# Mutating a minibinder against ribosomal protein uS8

The target was the archaeal small ribosomal subunit protein uS8.

Target sequence: MTIITLNDALSTIKNYEVLGKEGCAIRPSSKLLIEVLKIFQKNNYIGDFEVIETVPGGEIKINLAHRINNCGVVKPRFYAKNNALMQWEMRYLPSMNFGLLVISTSKGIMTHKEAKENNLGGTLLAYIY

Starting binder sequence: SEEAMEKARKKMKKLLKGMSPKEKAEEIKKLLDNDEEEEDLVFFDAIREYLQKKGLVKVESLDDLEKFLDEKPEEAGKVVEKVLQ

A model of the two together, with the target as the first chain:
Amino acid sequence: MTIITLNDALSTIKNYEVLGKEGCAIRPSSKLLIEVLKIFQKNNYIGDFEVIETVPGGEIKINLAHRINNCGVVKPRFYAKNNALMQWEMRYLPSMNFGLLVISTSKGIMTHKEAKENNLGGTLLAYIY
Amino acid sequence: SEEAMEKARKKMKKLLKGMSPKEKAEEIKKLLDNDEEEEDLVFFDAIREYLQKKGLVKVESLDDLEKFLDEKPEEAGKVVEKVLQ
């Protein structure tokens, strides 16, 4: 079974958002993708999503909220020091405090704002705005 | 934090059991190509921190880590063993 990358999933979400679709199905699921989607949901970029375990490899059904202007992965996966998070924000987001970066830290997957508040650095995964 | 690293260590000890340093480096490289698990990313960061602490290799991204694994697989495998301890 081929493992779907985070890049493939976010590209699909962006394409469906551009097409005005109400929902999006992603196969297979992964733990990393689910954590990223939790962040997108918590920050109101997408609606609810459901992980369906009965499909081989899992499936995620996502309700789209028409609130995504753009999203994608950070390539390569740079390590961002806590004190450099503003520079990374400026590189991937259209303005300060608009959108978010998703970061893998020692305390889990979180936003760049949460990482800064907790004095954490980490591996940049994705952006959305 | 220690919980995420302990999960990562447990996964990696199971995966890498019985392998030589060169074989361990090859397995870590395969994980880099897929990079879809949080435990893997935590372990990769632990490798980066070890390399930085020892002054061995500057790793600014996962591409740099992949290059190290390719170019010096036995040395990389020994680093993996140290991080597993």

Every structure and every effect on binding described here was predicted by computation rather than measured.

## Round 1: Glu36Asp, Val42Tyr and Glu60Asp

The binder's loop residue Glu36 lay against target Ile3, Thr5 and Leu6 and formed a salt bridge with Arg77. Val42, in helix 3, grazed target Thr105, and loop residue Glu60 shared a backbone hydrogen bond with target Tyr79. Predicted binding moved neither up nor down, so the starting design remained the parent sequence, the base for further mutations.

Asp36 traded the old contacts for a backbone bond to target Leu32, Tyr42 met target Ser106, and Asp60 kept its bond. Gains and losses may have cancelled.

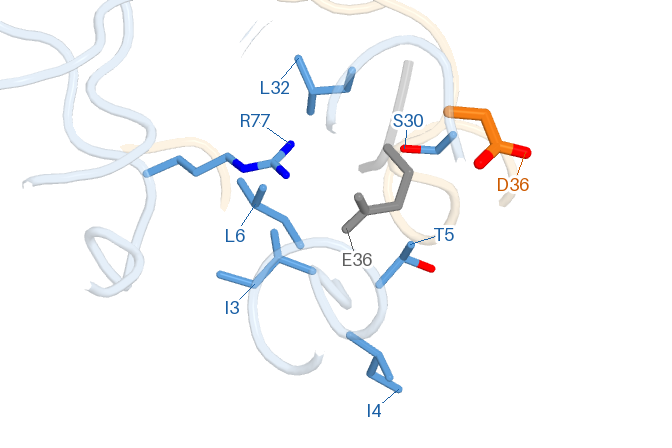
Glu36Asp near target Ile3, Leu6, Leu32 and Arg77, with the old side chain gray, the new one orange and target residues blue. In every panel, a dashed line is a polar contact in that particular model; some don't hold up in repeat predictions, and the text doesn't count them.

## Round 2: Asp45Val and Gln52Asp

In binder helix 3, Asp45 rested on target Tyr79, while Gln52 had no lasting contact. Grafting on these mutations improved the predicted grip, and the variant became the parent sequence.

Val45 settled against target Thr105, Ser106 and Gly122, and Asp52 just reached Lys81. Binder Ser1 and Ala4 also engaged target Lys107. Valine is probably easier to bury here than a charged group, although neither mutation was tested alone.

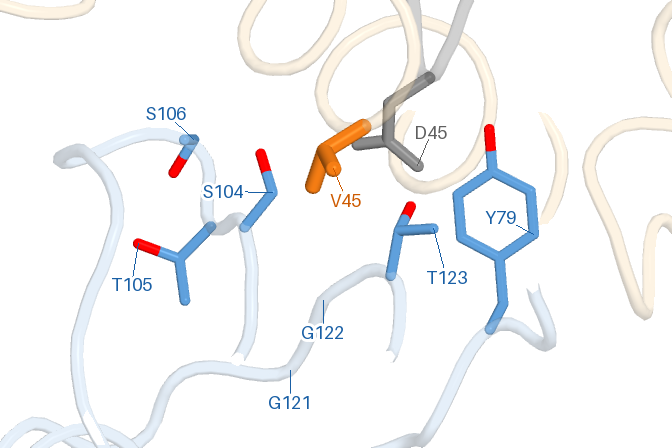
Asp45Val with target Tyr79, Thr105, Ser106 and Gly122.

## Round 3: Glu2Asp and Leu32Lys

Binder Glu2, in helix 1, brushed target Lys107, and the binder's Leu32, in helix 2, had no regular target partner. The prediction placed the pair far below the parent sequence.

The variant could not be positioned reliably on the target. One possibility is that lysine disturbed nonpolar packing within the binder.

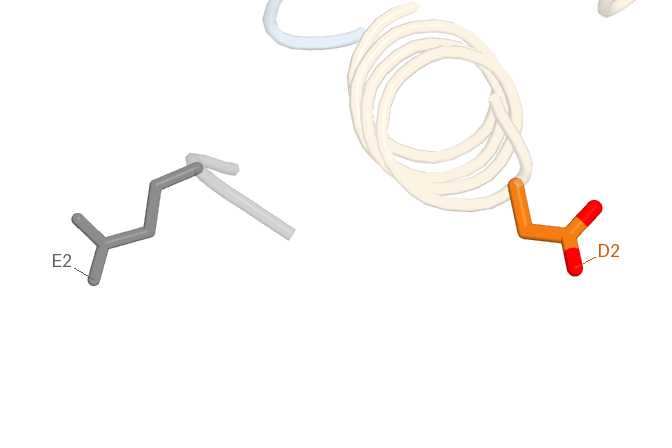
Glu2Asp overlaid on the earlier pose, with no target residue near enough to draw.

## Round 4: Val45His

Binder Val45 sat against target Thr105, Ser106 and Gly122. With histidine there, affinity was estimated to be lower than that of the parent sequence.

His45 kept target Gly122 but exchanged Thr105 and Ser106 for Tyr79 and Gly121. This single change suggested that the site suits a compact nonpolar side chain better than a larger polar ring.

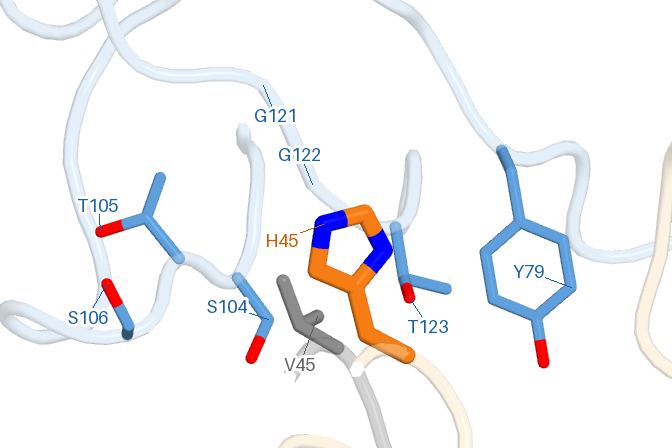
Val45His with target Tyr79, Thr105, Ser106, Gly121 and Gly122.

## Round 5: Ser1Gln, Leu32Ile and Asp52Gln

The binder's N-terminal Ser1 made a backbone hydrogen bond with target Lys107, its Leu32 lay off the interface, and Asp52 grazed target Lys81. Modelled binding was worse than that of the parent sequence.

Gln1 touched Lys107 without the bond, Ile32 stayed off the target, and Gln52 skimmed target Tyr79 and Lys81. Losing either the bond or the negative charge near Lys81 could have mattered.

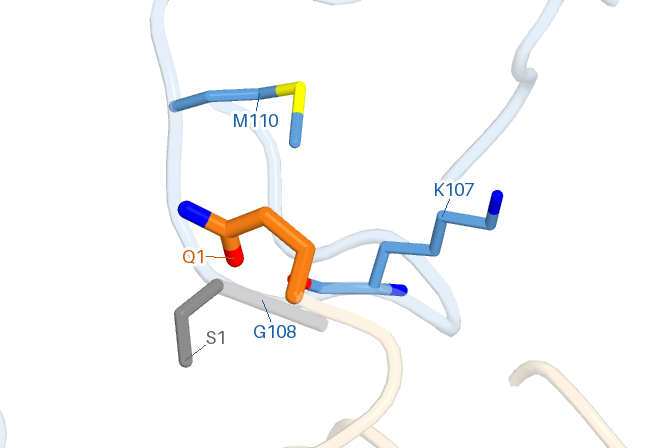
Ser1Gln with target Lys107, Gly108 and Met110.

## Round 6: Leu32Tyr, Glu36Asp and Glu66Met

Binder Glu36 touched target Thr5 and paired with Arg77, whereas binder Leu32 and Glu66, the latter in helix 4, had no stable target contacts. Predicted binding moved downward.

Asp36 only skimmed target Ile3, Ile4, Leu6 and Leu32, and the other two gained nothing. The lost salt bridge may have contributed, but Glu36Asp had been tolerated in the first round's combination, so effects within the binder were also plausible.

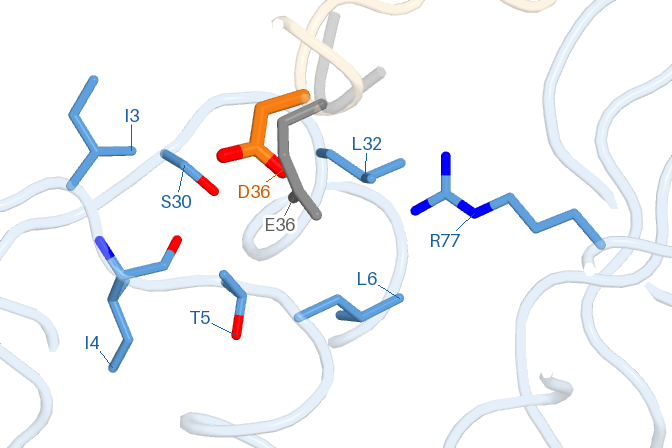
Glu36Asp with target Ile3, Thr5, Leu6, Leu32 and Arg77.

## Round 7: Glu2Asp, Met5Leu and Arg48Met

In binder helix 1, Glu2 and Met5 lightly touched target Lys107 and Ser106, respectively. Arg48, in helix 3, lay on target Tyr79 near the similarly charged Lys81. Adding these mutations tightened the predicted grip, and all were carried forward.

Asp2 formed a salt bridge with Lys107, while Leu5 still only grazed Ser106. Met48 kept Tyr79 and added target Thr123. Relief of repulsion, extra packing and the new charge pair may each have helped.

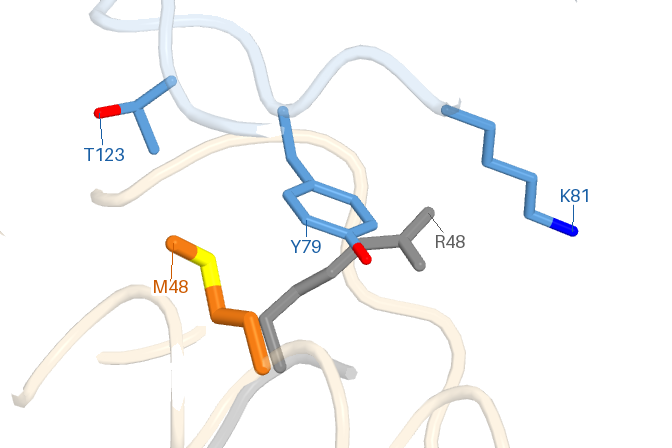
Arg48Met with target Tyr79, Lys81 and Thr123.

## Round 8: Ser1Glu, Glu37Tyr and Glu60Val

Among these binder loop residues, Ser1 and Glu60 made backbone bonds to target Lys107 and Tyr79, respectively, and Glu37 just reached target Lys31. The computed result fell below the parent sequence.

Val60 kept its bond and added target Phe78, but Glu1 and Tyr37 held no lasting contacts. Disengaging from the two lysines probably outweighed the added packing.

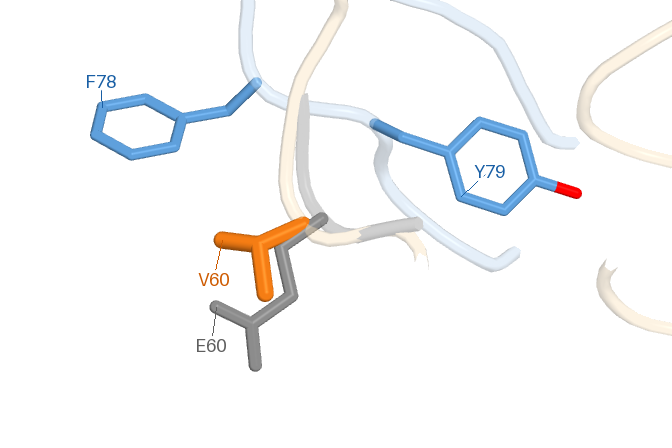
Glu60Val with target Phe78 and Tyr79.

## Round 9: Leu62Ala

Leu62, in binder helix 4, lay against target Arg77 and Thr123 and bonded to the Arg77 backbone. The alanine variant's affinity was estimated to be higher, and it became the parent sequence.

Ala62 kept only the backbone bond, while binder Asp52 and Val59 gained contact with target Tyr79. The smaller side chain may have let this region settle closer.

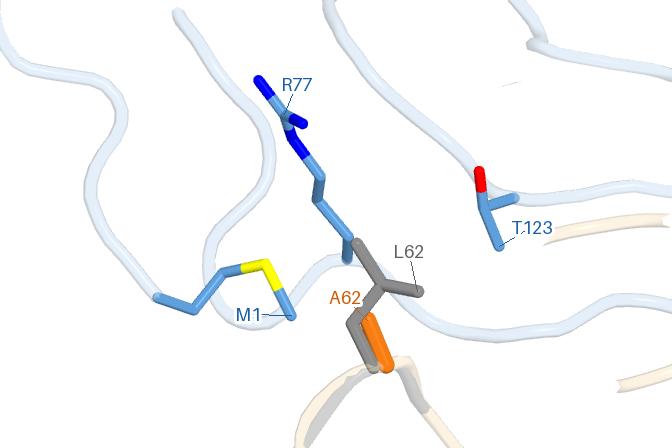
Leu62Ala with target Met1, Arg77 and Thr123.

## Round 10: Pro21Leu

Pro21, in binder helix 2, had no consistent target contact. Predicted binding after the mutation was far worse than that of the parent sequence.

No dependable binding arrangement emerged, and interface contacts did not explain why. Proline restricts the backbone and often helps start a helix, so it may have supported the fold.

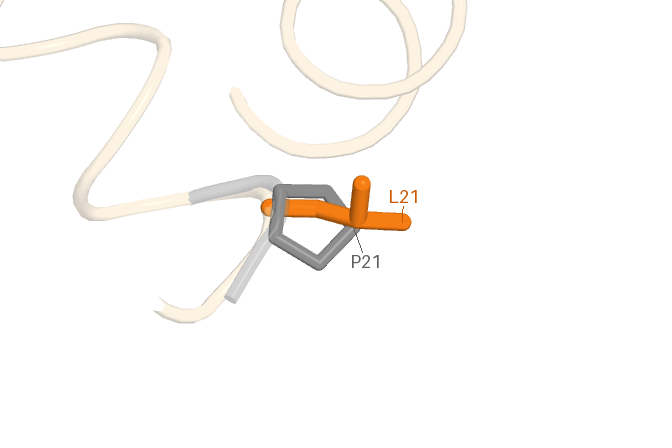
Pro21Leu overlaid on the earlier pose, with no target residue near enough to draw.

## Round 11: Leu32Gly

The binder's Leu32, still without a target partner, was now changed alone. Predicted binding dropped steeply.

The binder's placement became uncertain. Glycine removes side-chain packing and favors helices poorly, which suggested that leucine helped hold the binder in shape.

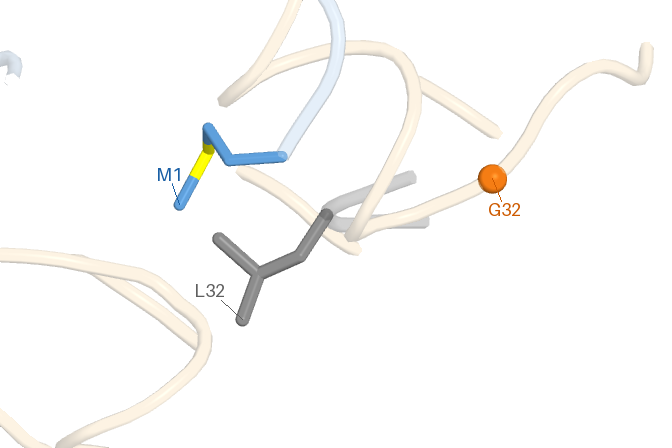
Leu32Gly overlaid on the earlier pose, with target Met1.

## Round 12: Ser1Trp, Asp2Trp and Ser61Gln

Binder Ser1 and Asp2 held target Lys107 by a backbone bond and a salt bridge, while loop residue Ser61 touched target Pro76 and Phe78. Introducing the mutations greatly loosened the modelled grip.

Trp1 spread over target Lys107, Met110, Glu114 and Asn118, and Gln61 kept the serine's partners. However, both polar links to Lys107 vanished, as did binder Glu37's salt bridge to target Lys31 and some packing around Tyr79. Bulk apparently could not replace those interactions.

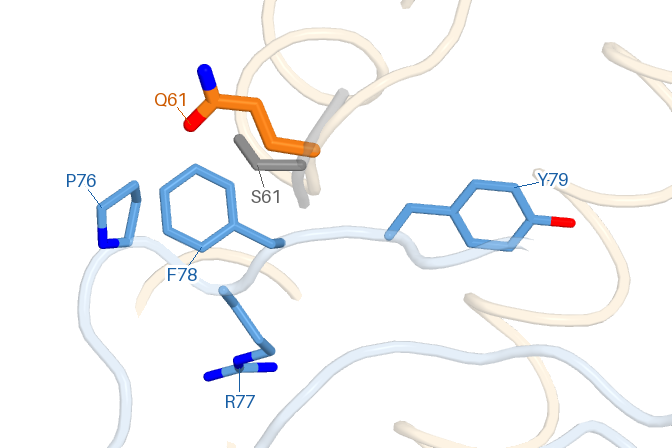
Ser61Gln with target Pro76, Arg77, Phe78 and Tyr79.

## Round 13: Glu49Leu

Glu49, in binder helix 3, leaned on target Tyr79. The prediction ranked the leucine variant below the parent sequence.

Leu49 touched the same residue, so the contacts left the decline unexplained.

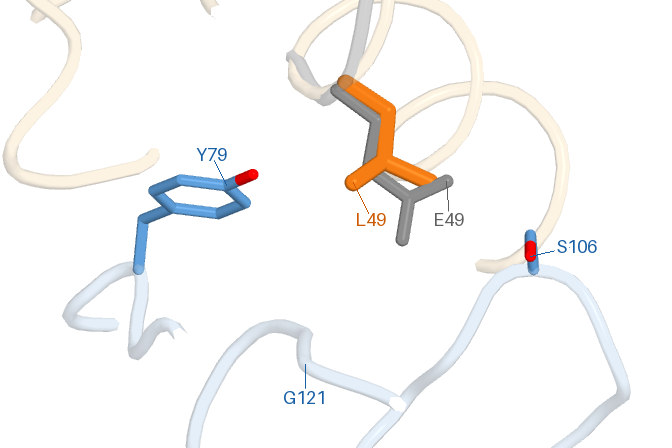
Glu49Leu with target Tyr79, Ser106 and Gly121.

## Round 14: Asp35Asn and Glu49Phe

The binder's loop residue Asp35 formed a salt bridge with target Arg77, and Glu49 contacted target Tyr79. Estimated affinity was lower than that of the parent sequence.

Asn35 replaced the salt bridge with a hydrogen bond, and Phe49 hardly reached Tyr79. Either the lost charge pair or the reduced packing could have been responsible.

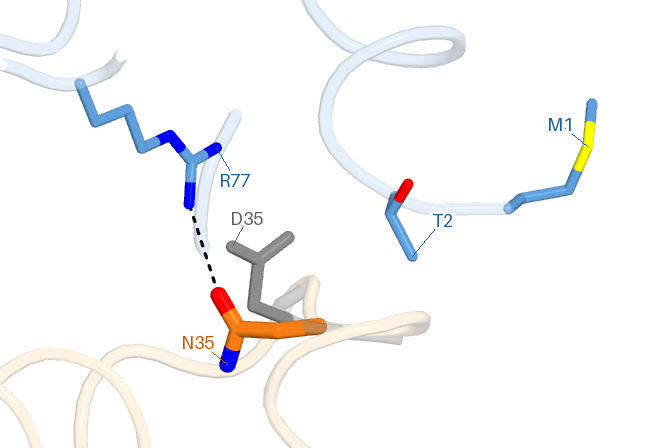
Asp35Asn with target Met1, Thr2 and Arg77.

## Round 15: Asp33Leu

Asp33, in binder helix 2, brushed target Met1 and Thr2. Computed binding was on par with the parent sequence, which was retained.

Leu33 made no lasting contact. Binder Asp35 and Glu36 gained contacts with target Arg77 and Thr5, while links to target Lys31, Ile109 and Tyr79 were lost, perhaps an even trade.

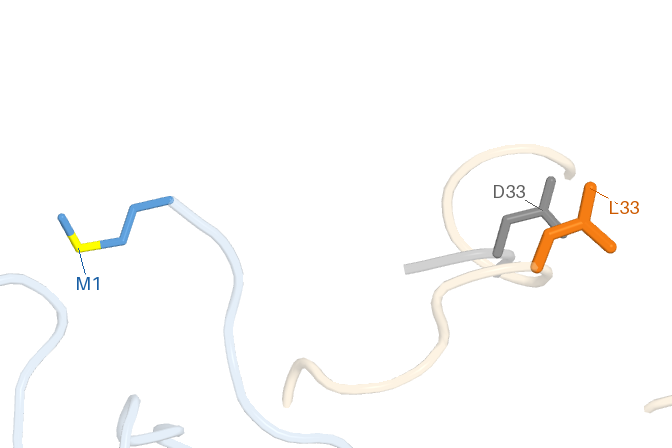
Asp33Leu with target Met1.

## Round 16: Asp52Phe

Binder Asp52 rested on target Tyr79 and formed a salt bridge with Lys81. Predicted binding fell sharply.

Phe52 touched Lys81 but could not pair with its charge, and both it and binder Val59 lacked the earlier Tyr79 contact. A small acid appeared to suit this site much better than an aromatic ring.

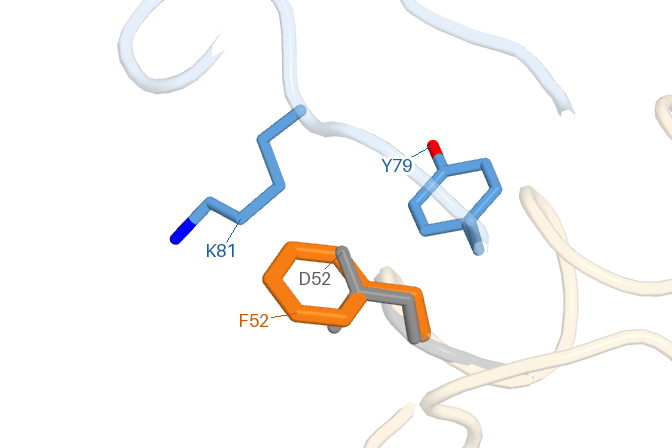
Asp52Phe with target Tyr79 and Lys81.

## Round 17: Leu56Ile and Val80Ile

Neither Leu56, in a binder loop, nor Val80, in helix 5, regularly touched the target. The mutations left the predicted grip about unchanged and were not kept.

Both isoleucines stayed off the interface, and such conservative changes probably preserved the fold.

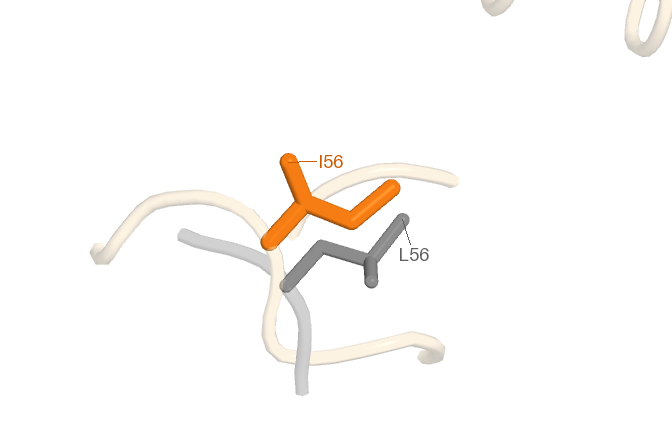
Leu56Ile, with no target residue near enough to draw.

## Round 18: Asp2Glu, Asp35Leu and Leu41Met

Binder Asp2 and Asp35 paired with target Lys107 and Arg77, respectively, while Leu41, in helix 3, nestled against target Leu32 and Leu125. The prediction put this variant far below the parent sequence.

No trustworthy complex was obtained. Leucine cannot form the Arg77 salt bridge, but that possible cost could not be separated from the other changes.

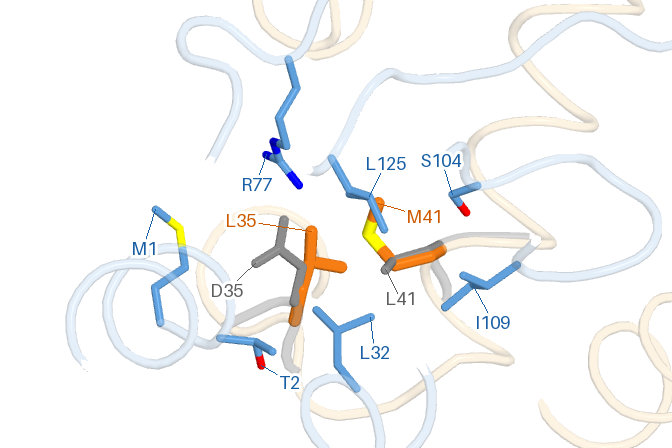
Leu41Met and Asp35Leu with target Leu32, Arg77, Ile109 and Leu125.

## Round 19: Leu32Ile, Glu36Val and Leu41Ile

The binder's Leu32 lay off the interface. Its Glu36 hydrogen-bonded to target Ser30 and the backbone of target Leu32, and its Leu41 contacted target Leu32 and Leu125. Affinity was estimated to be far lower than that of the parent sequence.

The binding arrangement was too uncertain to assign contacts. All the new side chains branch close to the backbone, which may have distorted the loop and its flanking helices.

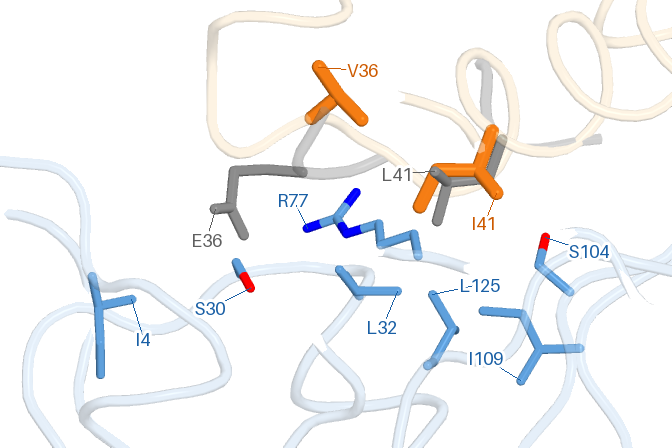
Leu41Ile and Glu36Val with target Ser30, Leu32, Arg77 and Leu125.

## The final design and what uS8 wants from a binder

The best design was the parent sequence from round 9, carrying Glu2Asp, Met5Leu, Asp45Val, Arg48Met, Gln52Asp and Leu62Ala. Its predicted binding was far better than that of the starting design, and its interface was modelled with confidence.

Final binder sequence: SDEALEKARKKMKKLLKGMSPKEKAEEIKKLLDNDEEEEDLVFFVAIMEYLDKKGLVKVESADDLEKFLDEKPEEAGKVVEKVLQ

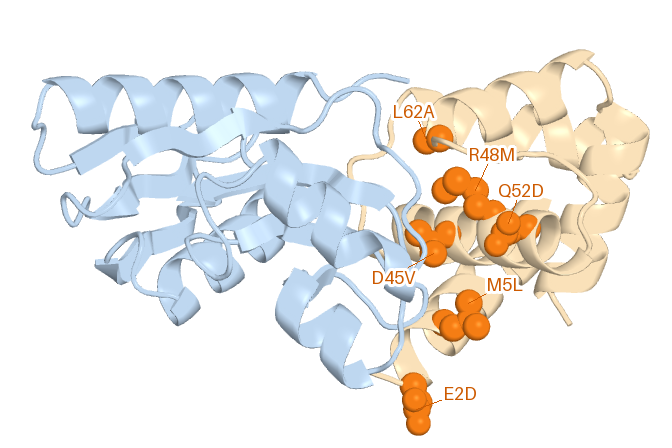
The final complex, with the target pale blue, the binder pale orange and side chains that differ from the start as orange spheres.

The predictions favored a nonpolar face on binder helix 3, with Leu41 against target Leu32 and Leu125, a compact Val45 against target Ser104 to Ser106 and Gly122, and an uncharged Met48 against target Tyr79 and Thr123. Around it, acids at binder positions 2, 35, 37 and 52 paired with target Lys107, Arg77, Lys31 and Lys81, respectively. Binder Ser1, Glu36, Glu60 and Ala62 added backbone hydrogen bonds.

Single mutations gave the clearest support to valine at 45, glutamate at 49, aspartate at 52 and a small alanine at 62, while the other interface preferences rested on combined changes. The predictions argued against replacing the salt-bridging acids with bulky nonpolar residues or enlarging the N-terminal serine. They also favored keeping the binder's Pro21 and Leu32, which probably supported its shape from outside the interface.